# Tuning a minibinder against the HigA antidote protein

A proline in an exposed target loop sits at the center of this site, with several side chains of the binder's β-sheet gathered around it. Nearby lie a short target strand, the N-terminal tail and a helical surface. The target is a HigA family addiction module antidote protein, and the binder has 94 residues. All structures and binding effects here are computed, not measured.

Target sequence: MTTIQGVDPKMIANNLEPAFPTHPGVILKEEIEYRGISQCKLAEQMGIAYSALNEILNGRRPLTEKTALLFEAALGVEVEPLLSLQTRFNIRKMREDVLFQERLNSIRVVYHVNK

Starting binder: SNRKTIPLDGGRIASVFVERDDDGVIRLHVQLLRKGADVPYRQLAINLTEEFAEAATSPTLDVDITLDADDVLSVTVNGKTKTFDFRSILAALQ

In silico complex, binder last:
């Protein structure tokens, strides 16, 4: 049984994944913080605006193929796993978008009405 | 979401964050990652729904996470704070 001081053991779940997919910027931010790299200096090296870098690292801006390749050049990170995370994040966000879901439901209704 | 990154020995980090799922369950997640990894090699969650019951049904989730010099992890959700011994959490992740 997993125990943590001051915590009821029945409240602890081992190996439980978060309900929401991780934005790849979170992974990059953790790596940058671990290496002690300045975001300002990294943006300069990558040739992008500091605000764009900051938005990516905080999950407010998507990681694109172009920007992922810039991170690979600057940090030596693998592109494909990061883009896969971005895709999963994007899909979950779209499934939560009420207006987009209404549009999708309208498509299904129109398709069935032609019968 | 408010996520805290804590550097550890041996090229590792602890990623600590709070999440409320679609059912209103509030959990503190602690994930251990090696340098350059995109998946944790160890992780756990602590159900804090009872501790933060008001936040479970609130329209907003305002999270702050700090670690002090005595390894006391302070998790604040919508103005209410719960503390943990971070060393005990790390021991549970071994």
């Amino acid at each position: 049984m997993t125990t943590i001081q001051g915590v009821d053991p029945k409240m602890i779940a081992n190996n439980l994944e978060p309900a929401f997919p991780t934005h790849p910027g979170v992974i990059l931010k953790e790596e940058i913080e671990y290496r002690g790299i300045s975001q300002c200096k990294l943006a300069e090296q990558m040739g992008i605006a500091y605000s764009a870098l900051n938005e990516i690292l905080n999950g407010r801006r998507p990681l694109t193929e172009k920007t992922a390749l810039l991170f690979e050049a600057a940090l030596g990170v693998e592109v494909e796993p990061l883009l896969s995370l971005q895709t999963r994040f994007n899909i979950r966000k779209m499934r939560e978008d009420v207006l987009f879901q209404e549009r999708l439901n309208s498509i299904r209704v129109v398709y069935h009405v032609n019968k | 979401s408010n996520r805290k990154t804590i550097p550890l020995d041996g090229g590792r980090i602890a990623s600590v964050f709070v999440e409320r799922d679609d059912d209103g369950v509030i959990r503190l997640h602690v994930q251990l990652l090696r340098k350059g990894a995109d998946v944790p090699y160890r992780q756990l969650a602590i159900n804090l729904t009872e501790e933060f019951a008001e936040a479970a049904t609130s329209p907003t989730l305002d999270v702050d996470i700090t670690l002090d010099a005595d390894d006391v992890l302070s998790v604040t959700v919508n103005g209410k704070t719960k503390t943990f011994d971070f060393r005990s959490i790390l021991a549970a992740l071994q």

The proline is target P18, initially contacted by binder F17, E19 and H29. Binder strand 4 pairs with the target backbone at M11, A13 and N15, while binder L44, I46, I89 and A92 surround target I4. Each mutant is built on, and compared with, the best design so far.

## 1. G11->L and I89->R

Once G11->L and I89->R are introduced, the binder is predicted to become much weaker, with no reliable placement on the target. Binder G11, in strand 2, has no lasting contact, whereas I89, in helix 2, rests against target I4. A charge beside that aliphatic side chain is a plausible problem, though replacing glycine could also strain the fold.

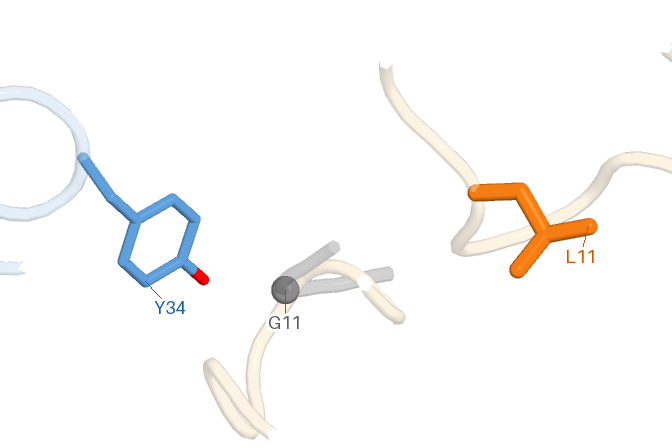
G11->L overlaid on the earlier pose near target Y34, with the old side chain gray, the new one orange and target residues blue. Each close-up shows one of several predicted models, with close polar atoms joined by dashes; the text follows the consensus of the predictions, so the two can differ.

## 2. H29->N

Adding H29->N to the binder should make binding far weaker. In strand 3, the histidine ring lies against target P18. Asparagine offers less surface, but the mutant yields no trustworthy complex, so the contacts cannot establish the cause.

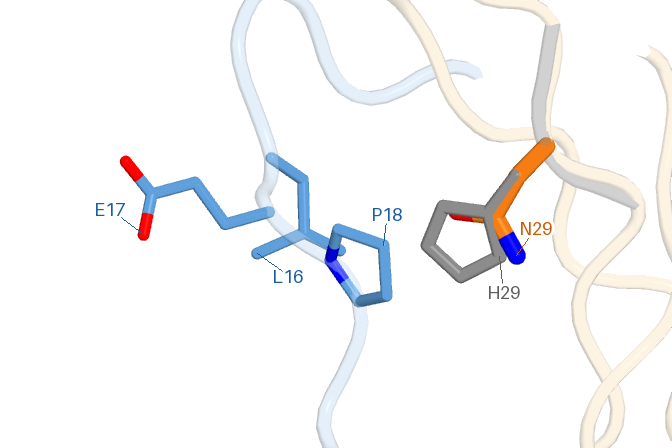
H29->N overlaid on the earlier pose, with target L16, E17 and P18.

## 3. N47->F

Against the target, N47->F makes for a better binder in the prediction. This strand 4 position keeps its backbone pairing and packing with target M11, and the ring also reaches target A13. Phenylalanine probably suits these nonpolar neighbors better than an amide does. Elsewhere, binder R3 gains a backbone hydrogen bond to target E30. F47 is carried forward.

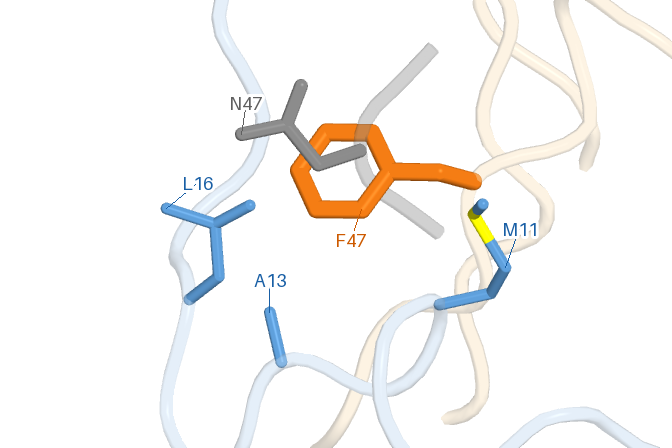
N47->F with target M11, A13 and L16.

## 4. F17->Y and G36->D

With F17->Y and G36->D in place, predicted binding drops sharply. In strand 2, tyrosine meets target P18 just as phenylalanine does. Binder loop residue G36 grazes target E78 and P81, but aspartate holds no contact, and binder D38 loses target S84. Repulsion from E78 or an awkwardly buried hydroxyl could each be responsible.

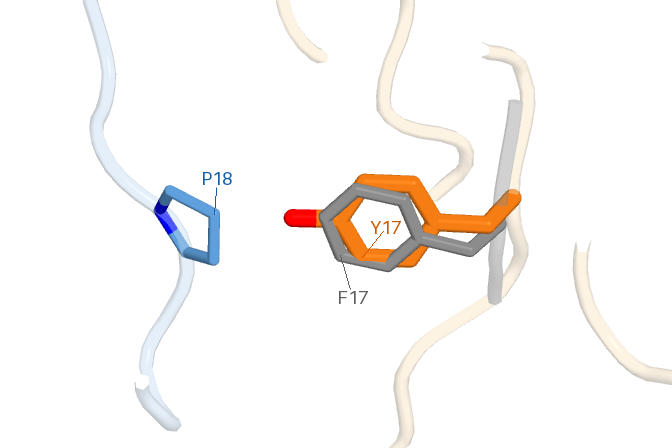
F17->Y beside target P18.

## 5. G36->N, Q43->P, A45->F and S88->A

Adding G36->N, Q43->P, A45->F and S88->A should weaken binding greatly, and no dependable pose emerges. Binder Q43 and A45 normally pair with the backbone of target N15 and A13. Proline lacks an amide hydrogen, and phenylalanine may crowd target L16. Alanine also removes the S88 hydroxyl that bonds to the target Q5 backbone, and the loop loses its glycine, so there are several suspects.

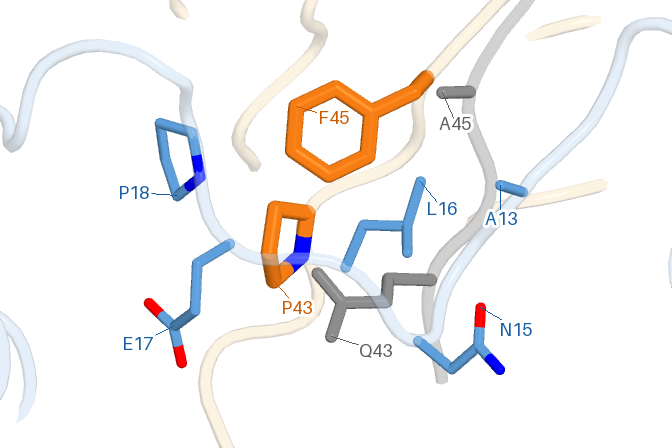
A45->F and Q43->P with target A13, N15, L16, E17 and P18.

## 6. K4->E, R27->A, K35->R and A45->T

Together, K4->E, R27->A, K35->R and A45->T make for a far worse predicted binder, whose position is uncertain. Before substitution, binder R27 and A45 both lean on target L16, K4 skims target E30, and K35 has no steady partner. Trimming R27, branching position 45 or placing an acid near E30 might each hurt.

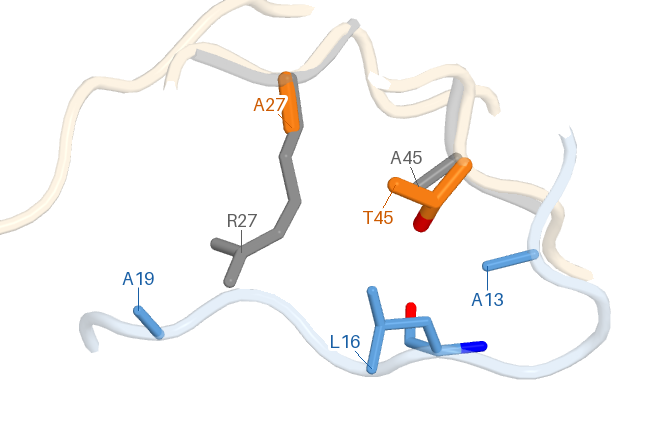
A45->T and R27->A overlaid on the earlier pose, with target A13, L16 and A19.

## 7. N2->R and E50->L

Once N2->R and E50->L go in, the modelled binder becomes much weaker and cannot be docked convincingly. Both are binder loop positions at the fringe, with N2 just brushing target E30 and E50 brushing target M11. Such faint contacts do not explain the loss.

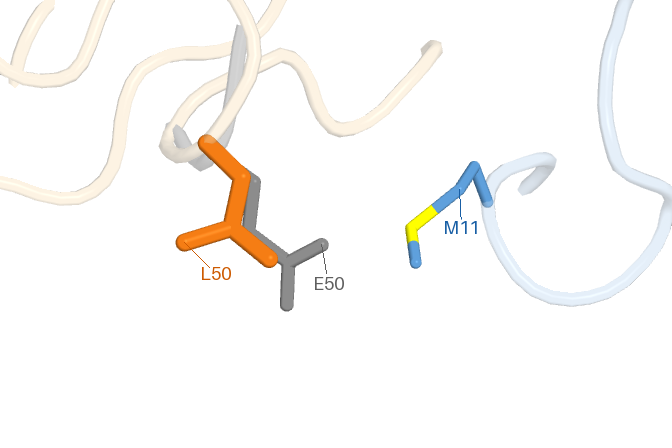
E50->L overlaid on the earlier pose near target M11.

## 8. D21->E

Adding D21->E should make binding far weaker. This strand 2 aspartate makes only glancing contact with target A19 and F20. Glutamate keeps the charge and adds a methylene, yet the predicted complex becomes unreliable. The contacts offer no clear reason.

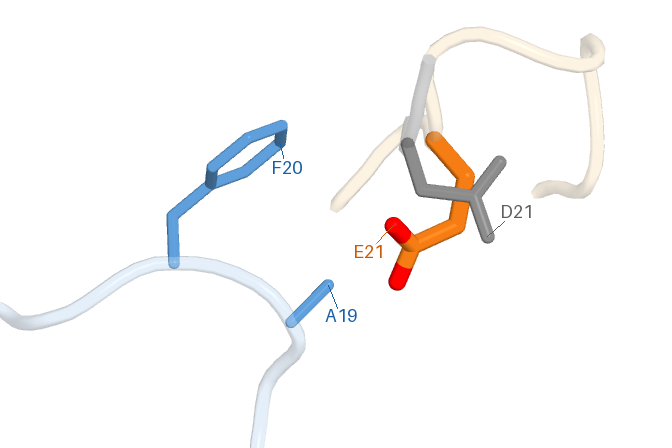
D21->E overlaid on the earlier pose near target A19 and F20.

## 9. Q31->L and R34->P

Against the target, Q31->L with R34->P makes for a better predicted binder. In strand 3, Q31 hardly reaches target P18, while leucine settles against target L85. In the following loop, R34 has no steady partner, while proline meets target P81. Both add nonpolar contact with the target's helical surface, so the credit cannot be divided.

Binder T5 also gains hydrogen bonds to target E30 as R3 loses its own, and binder D38 releases target S84. Both substitutions are kept.

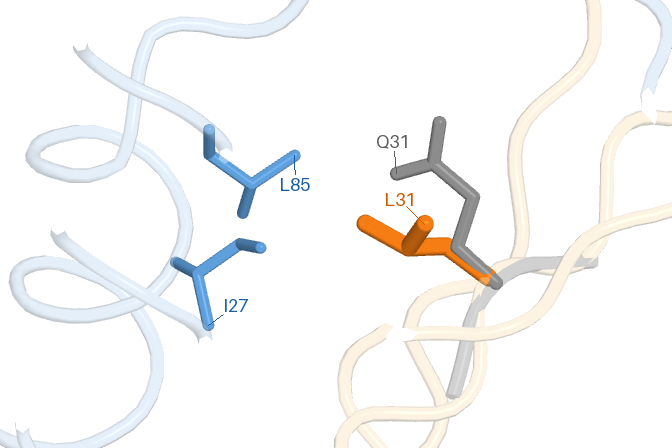
Q31->L with target I27 and L85, the old binder overlaid on the new pose.

## 10. H29->N

Once H29->N is introduced into this newer design, the binder is predicted to be neither tighter nor weaker. Asparagine keeps the contact with target P18. Binder Q43 takes over from A45 against target L16 and loses its hydrogen bond to target E17. Given mutant 2, the effect seems to depend on background, perhaps because the interface now has more support elsewhere. The substitution is not retained.

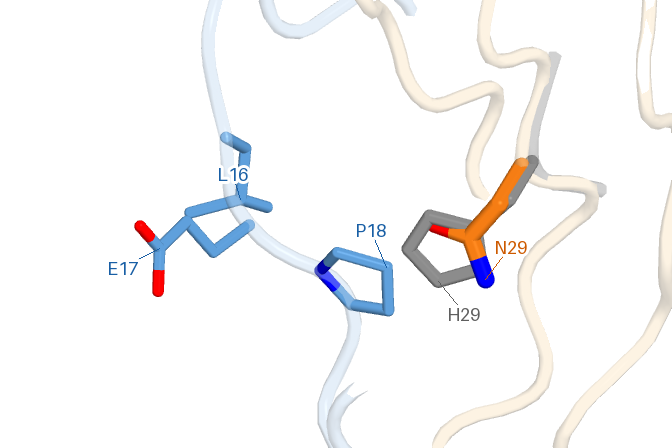
H29->N with target L16, E17 and P18.

## 11. H29->N and D64->V

Adding H29->N and D64->V should leave binding about the same. N29 again lies against target P18, and binder Q43 picks up target L16 and E17 as A45 leaves L16. Position 64, in strand 5, has no steady target contact with either side chain, consistent with its lack of apparent effect. The best design so far stands.

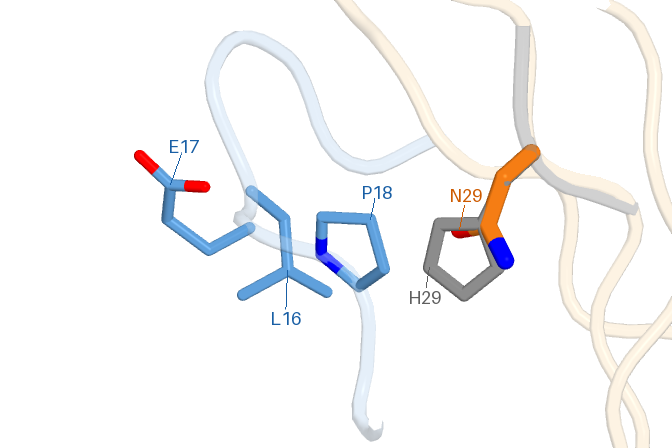
H29->N in this double mutant, with target L16, E17 and P18.

## 12. L31->Y

L31->Y makes for a much worse binder in the calculation. Tyrosine gives up target L85, reaches target P18, T22 and I27, and hydrogen bonds to T22, while binder T5 loses its backbone bond to target E30. The larger ring may push the surfaces out of alignment, so touching more residues need not mean fitting better.

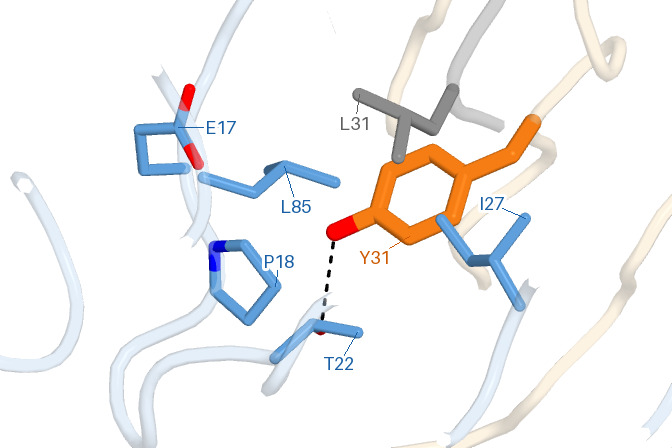
L31->Y with target E17, P18, T22, I27 and L85.

## 13. L44->N and E50->K

Once L44->N and E50->K are introduced, the predicted binder becomes weaker. In strand 4, leucine contacts target I4, whereas asparagine meets target N14 instead. Binder position 50 has no lasting contact either way, so the lost hydrophobic cover for I4 is the likelier cause.

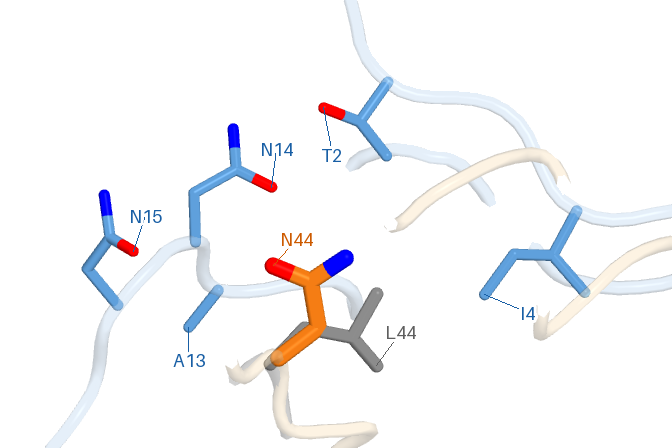
L44->N with target T2, I4, A13, N14 and N15.

## 14. L33->F

Adding L33->F should make binding much weaker. The binder's loop leucine fits against target I27 and P81. Phenylalanine keeps those neighbors and extends to target L85, but binder L31 loses that same residue. The ring seems to compete for occupied space, and a new contact between binder Q43 and target E17 does not compensate.

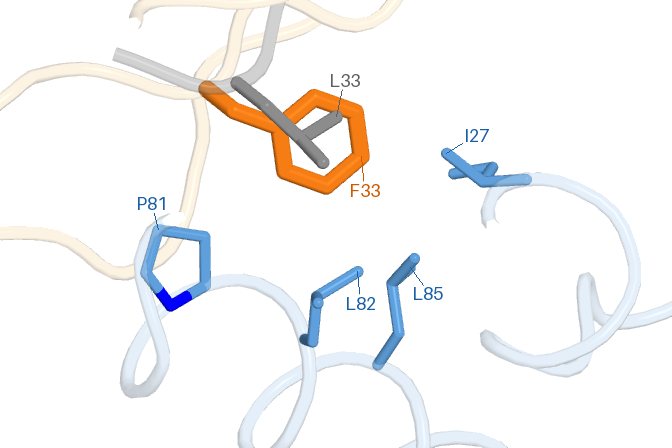
L33->F with target I27, P81, L82 and L85.

## 15. L44->A and F47->H

Against the target, L44->A plus F47->H makes for a far worse predicted binder. Alanine no longer reaches target I4. Histidine preserves the backbone pairing with target M11 but exchanges target L16 for A13. Although binder I46 gains M11, Q43 unpairs from target N15 and L31 leaves target L85. Less hydrophobic character along strand 4 may loosen the whole interface.

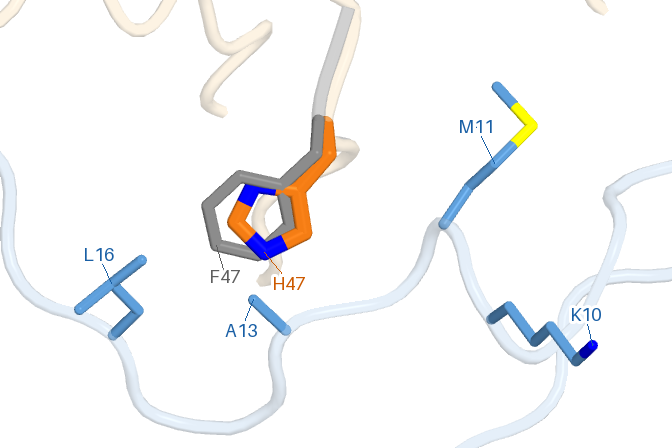
F47->H with target K10, M11, A13 and L16.

## 16. S15->K and E19->F

With S15->K and E19->F introduced, the binder is expected to become much weaker, and its pose is unresolved. Both lie in strand 2. Binder S15 sits against target I27, where lysine may be too long. Binder E19 hydrogen bonds to the backbone of target A19 and F20, which a phenyl ring cannot do. Either could account for the result.

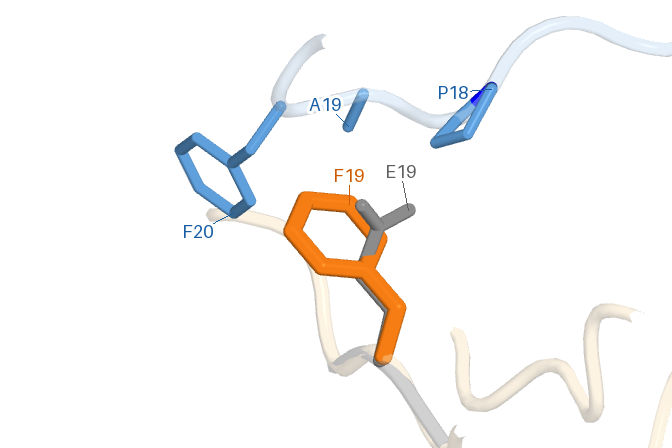
E19->F overlaid on the earlier pose, with target P18, A19 and F20.

## 17. H29->N, V39->G, Y41->F and A91->E

Adding H29->N, V39->G, Y41->F and A91->E should make binding tighter. Binder N29 stays on target P18, and positions 39 and 91 have no steady contacts before or after. At loop position 41, phenylalanine keeps target S84 and L85 and adds R88. Binder L31 gains target T22, A37 gains E80, and Q43 gains L16, while a few contacts lapse, including the Q43 hydrogen bond to target E17.

Dropping the hydroxyl may let the ring sit closer, and glycine may relax the loop, but neither is tested alone. All four substitutions are carried forward.

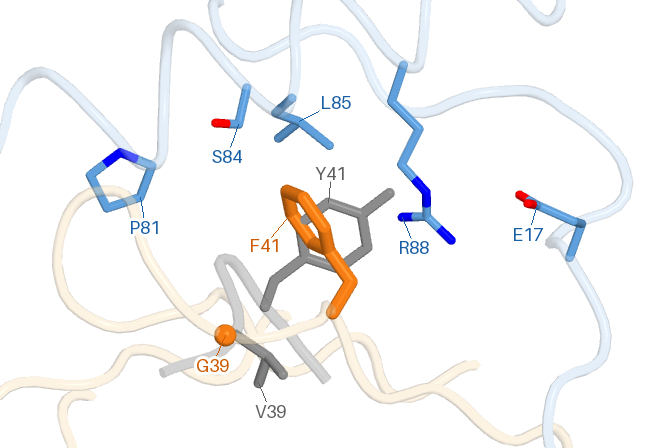
Y41->F and V39->G with target E17, P81, S84, L85 and R88.

## 18. L33->M, P34->K, Q43->F and S88->Q

The combination of L33->M, P34->K, Q43->F and S88->Q makes for a much worse predicted binder. Methionine spreads to target L85, while lysine only grazes the target P81 that proline covers. F43 reaches target P18 but forfeits Q43's backbone pairing with target N15 and its hydrogen bond to target R88. Q88 still bonds to the target Q5 backbone, with less packing.

Binder N29, L31 and G36 also lose contacts, despite gains at R3 and R27. The disturbed strand pairing and loop are plausible causes.

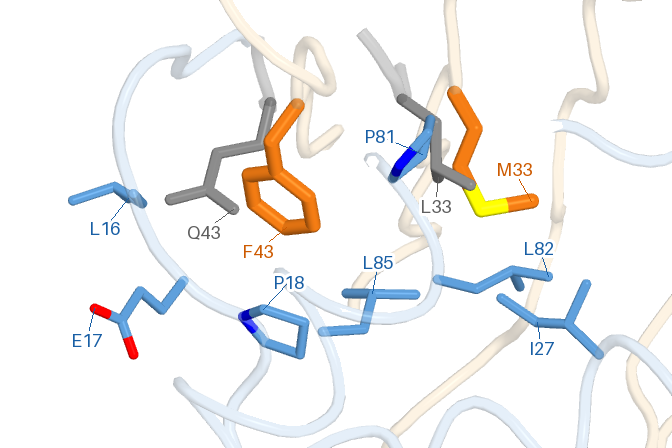
Q43->F and L33->M with target L16, E17, P18, I27, P81, L82 and L85.

## The resulting design

The overall best is mutant 17, which carries H29->N, Q31->L, R34->P, V39->G, Y41->F, N47->F and A91->E. It is predicted to bind far better than the starting design, with a confidently modelled interface.

Final binder: SNRKTIPLDGGRIASVFVERDDDGVIRLNVLLLPKGADGPFRQLAIFLTEEFAEAATSPTLDVDITLDADDVLSVTVNGKTKTFDFRSILEALQ

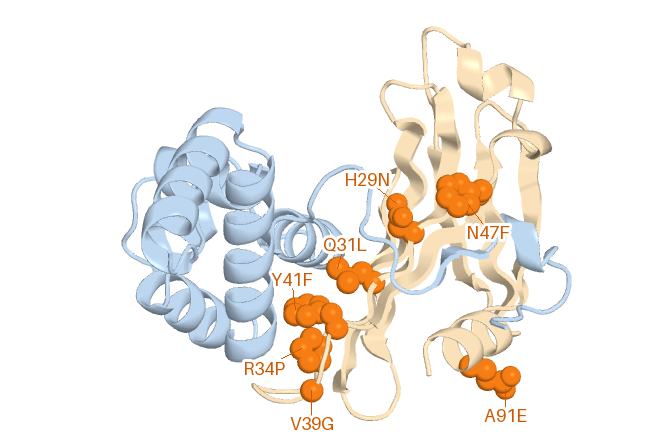
The final complex, with the target pale blue, the binder pale orange and side chains that differ from the start as orange spheres.

## What this target wants

The predictions favor a binder strand paired with target M11, A13 and N15, with Q43 and a small A45 preserved and a hydrophobic ring at 47, the only gain traced to a single substitution. They also favor nonpolar cover for target I4 from binder L44, I46, I89 and A92, with S88 bonding to the target Q5 backbone.

Around target P18, the favored design keeps binder F17 and a carboxylate at 19 for the adjacent target backbone. Position 29 accepts histidine or asparagine, but asparagine only in the later backgrounds. Against the target's helical surface, the models prefer leucines at binder 31 and 33, P34, a glycine at 36 and F41, though several of these preferences rest on combined substitutions.

The predictions argue against aromatic bulk at binder 31 or 33, polar or shortened side chains facing target I4, and substitutions that disrupt the strand pairing. Even fringe positions deserve care, as the modelled cost of D21->E shows.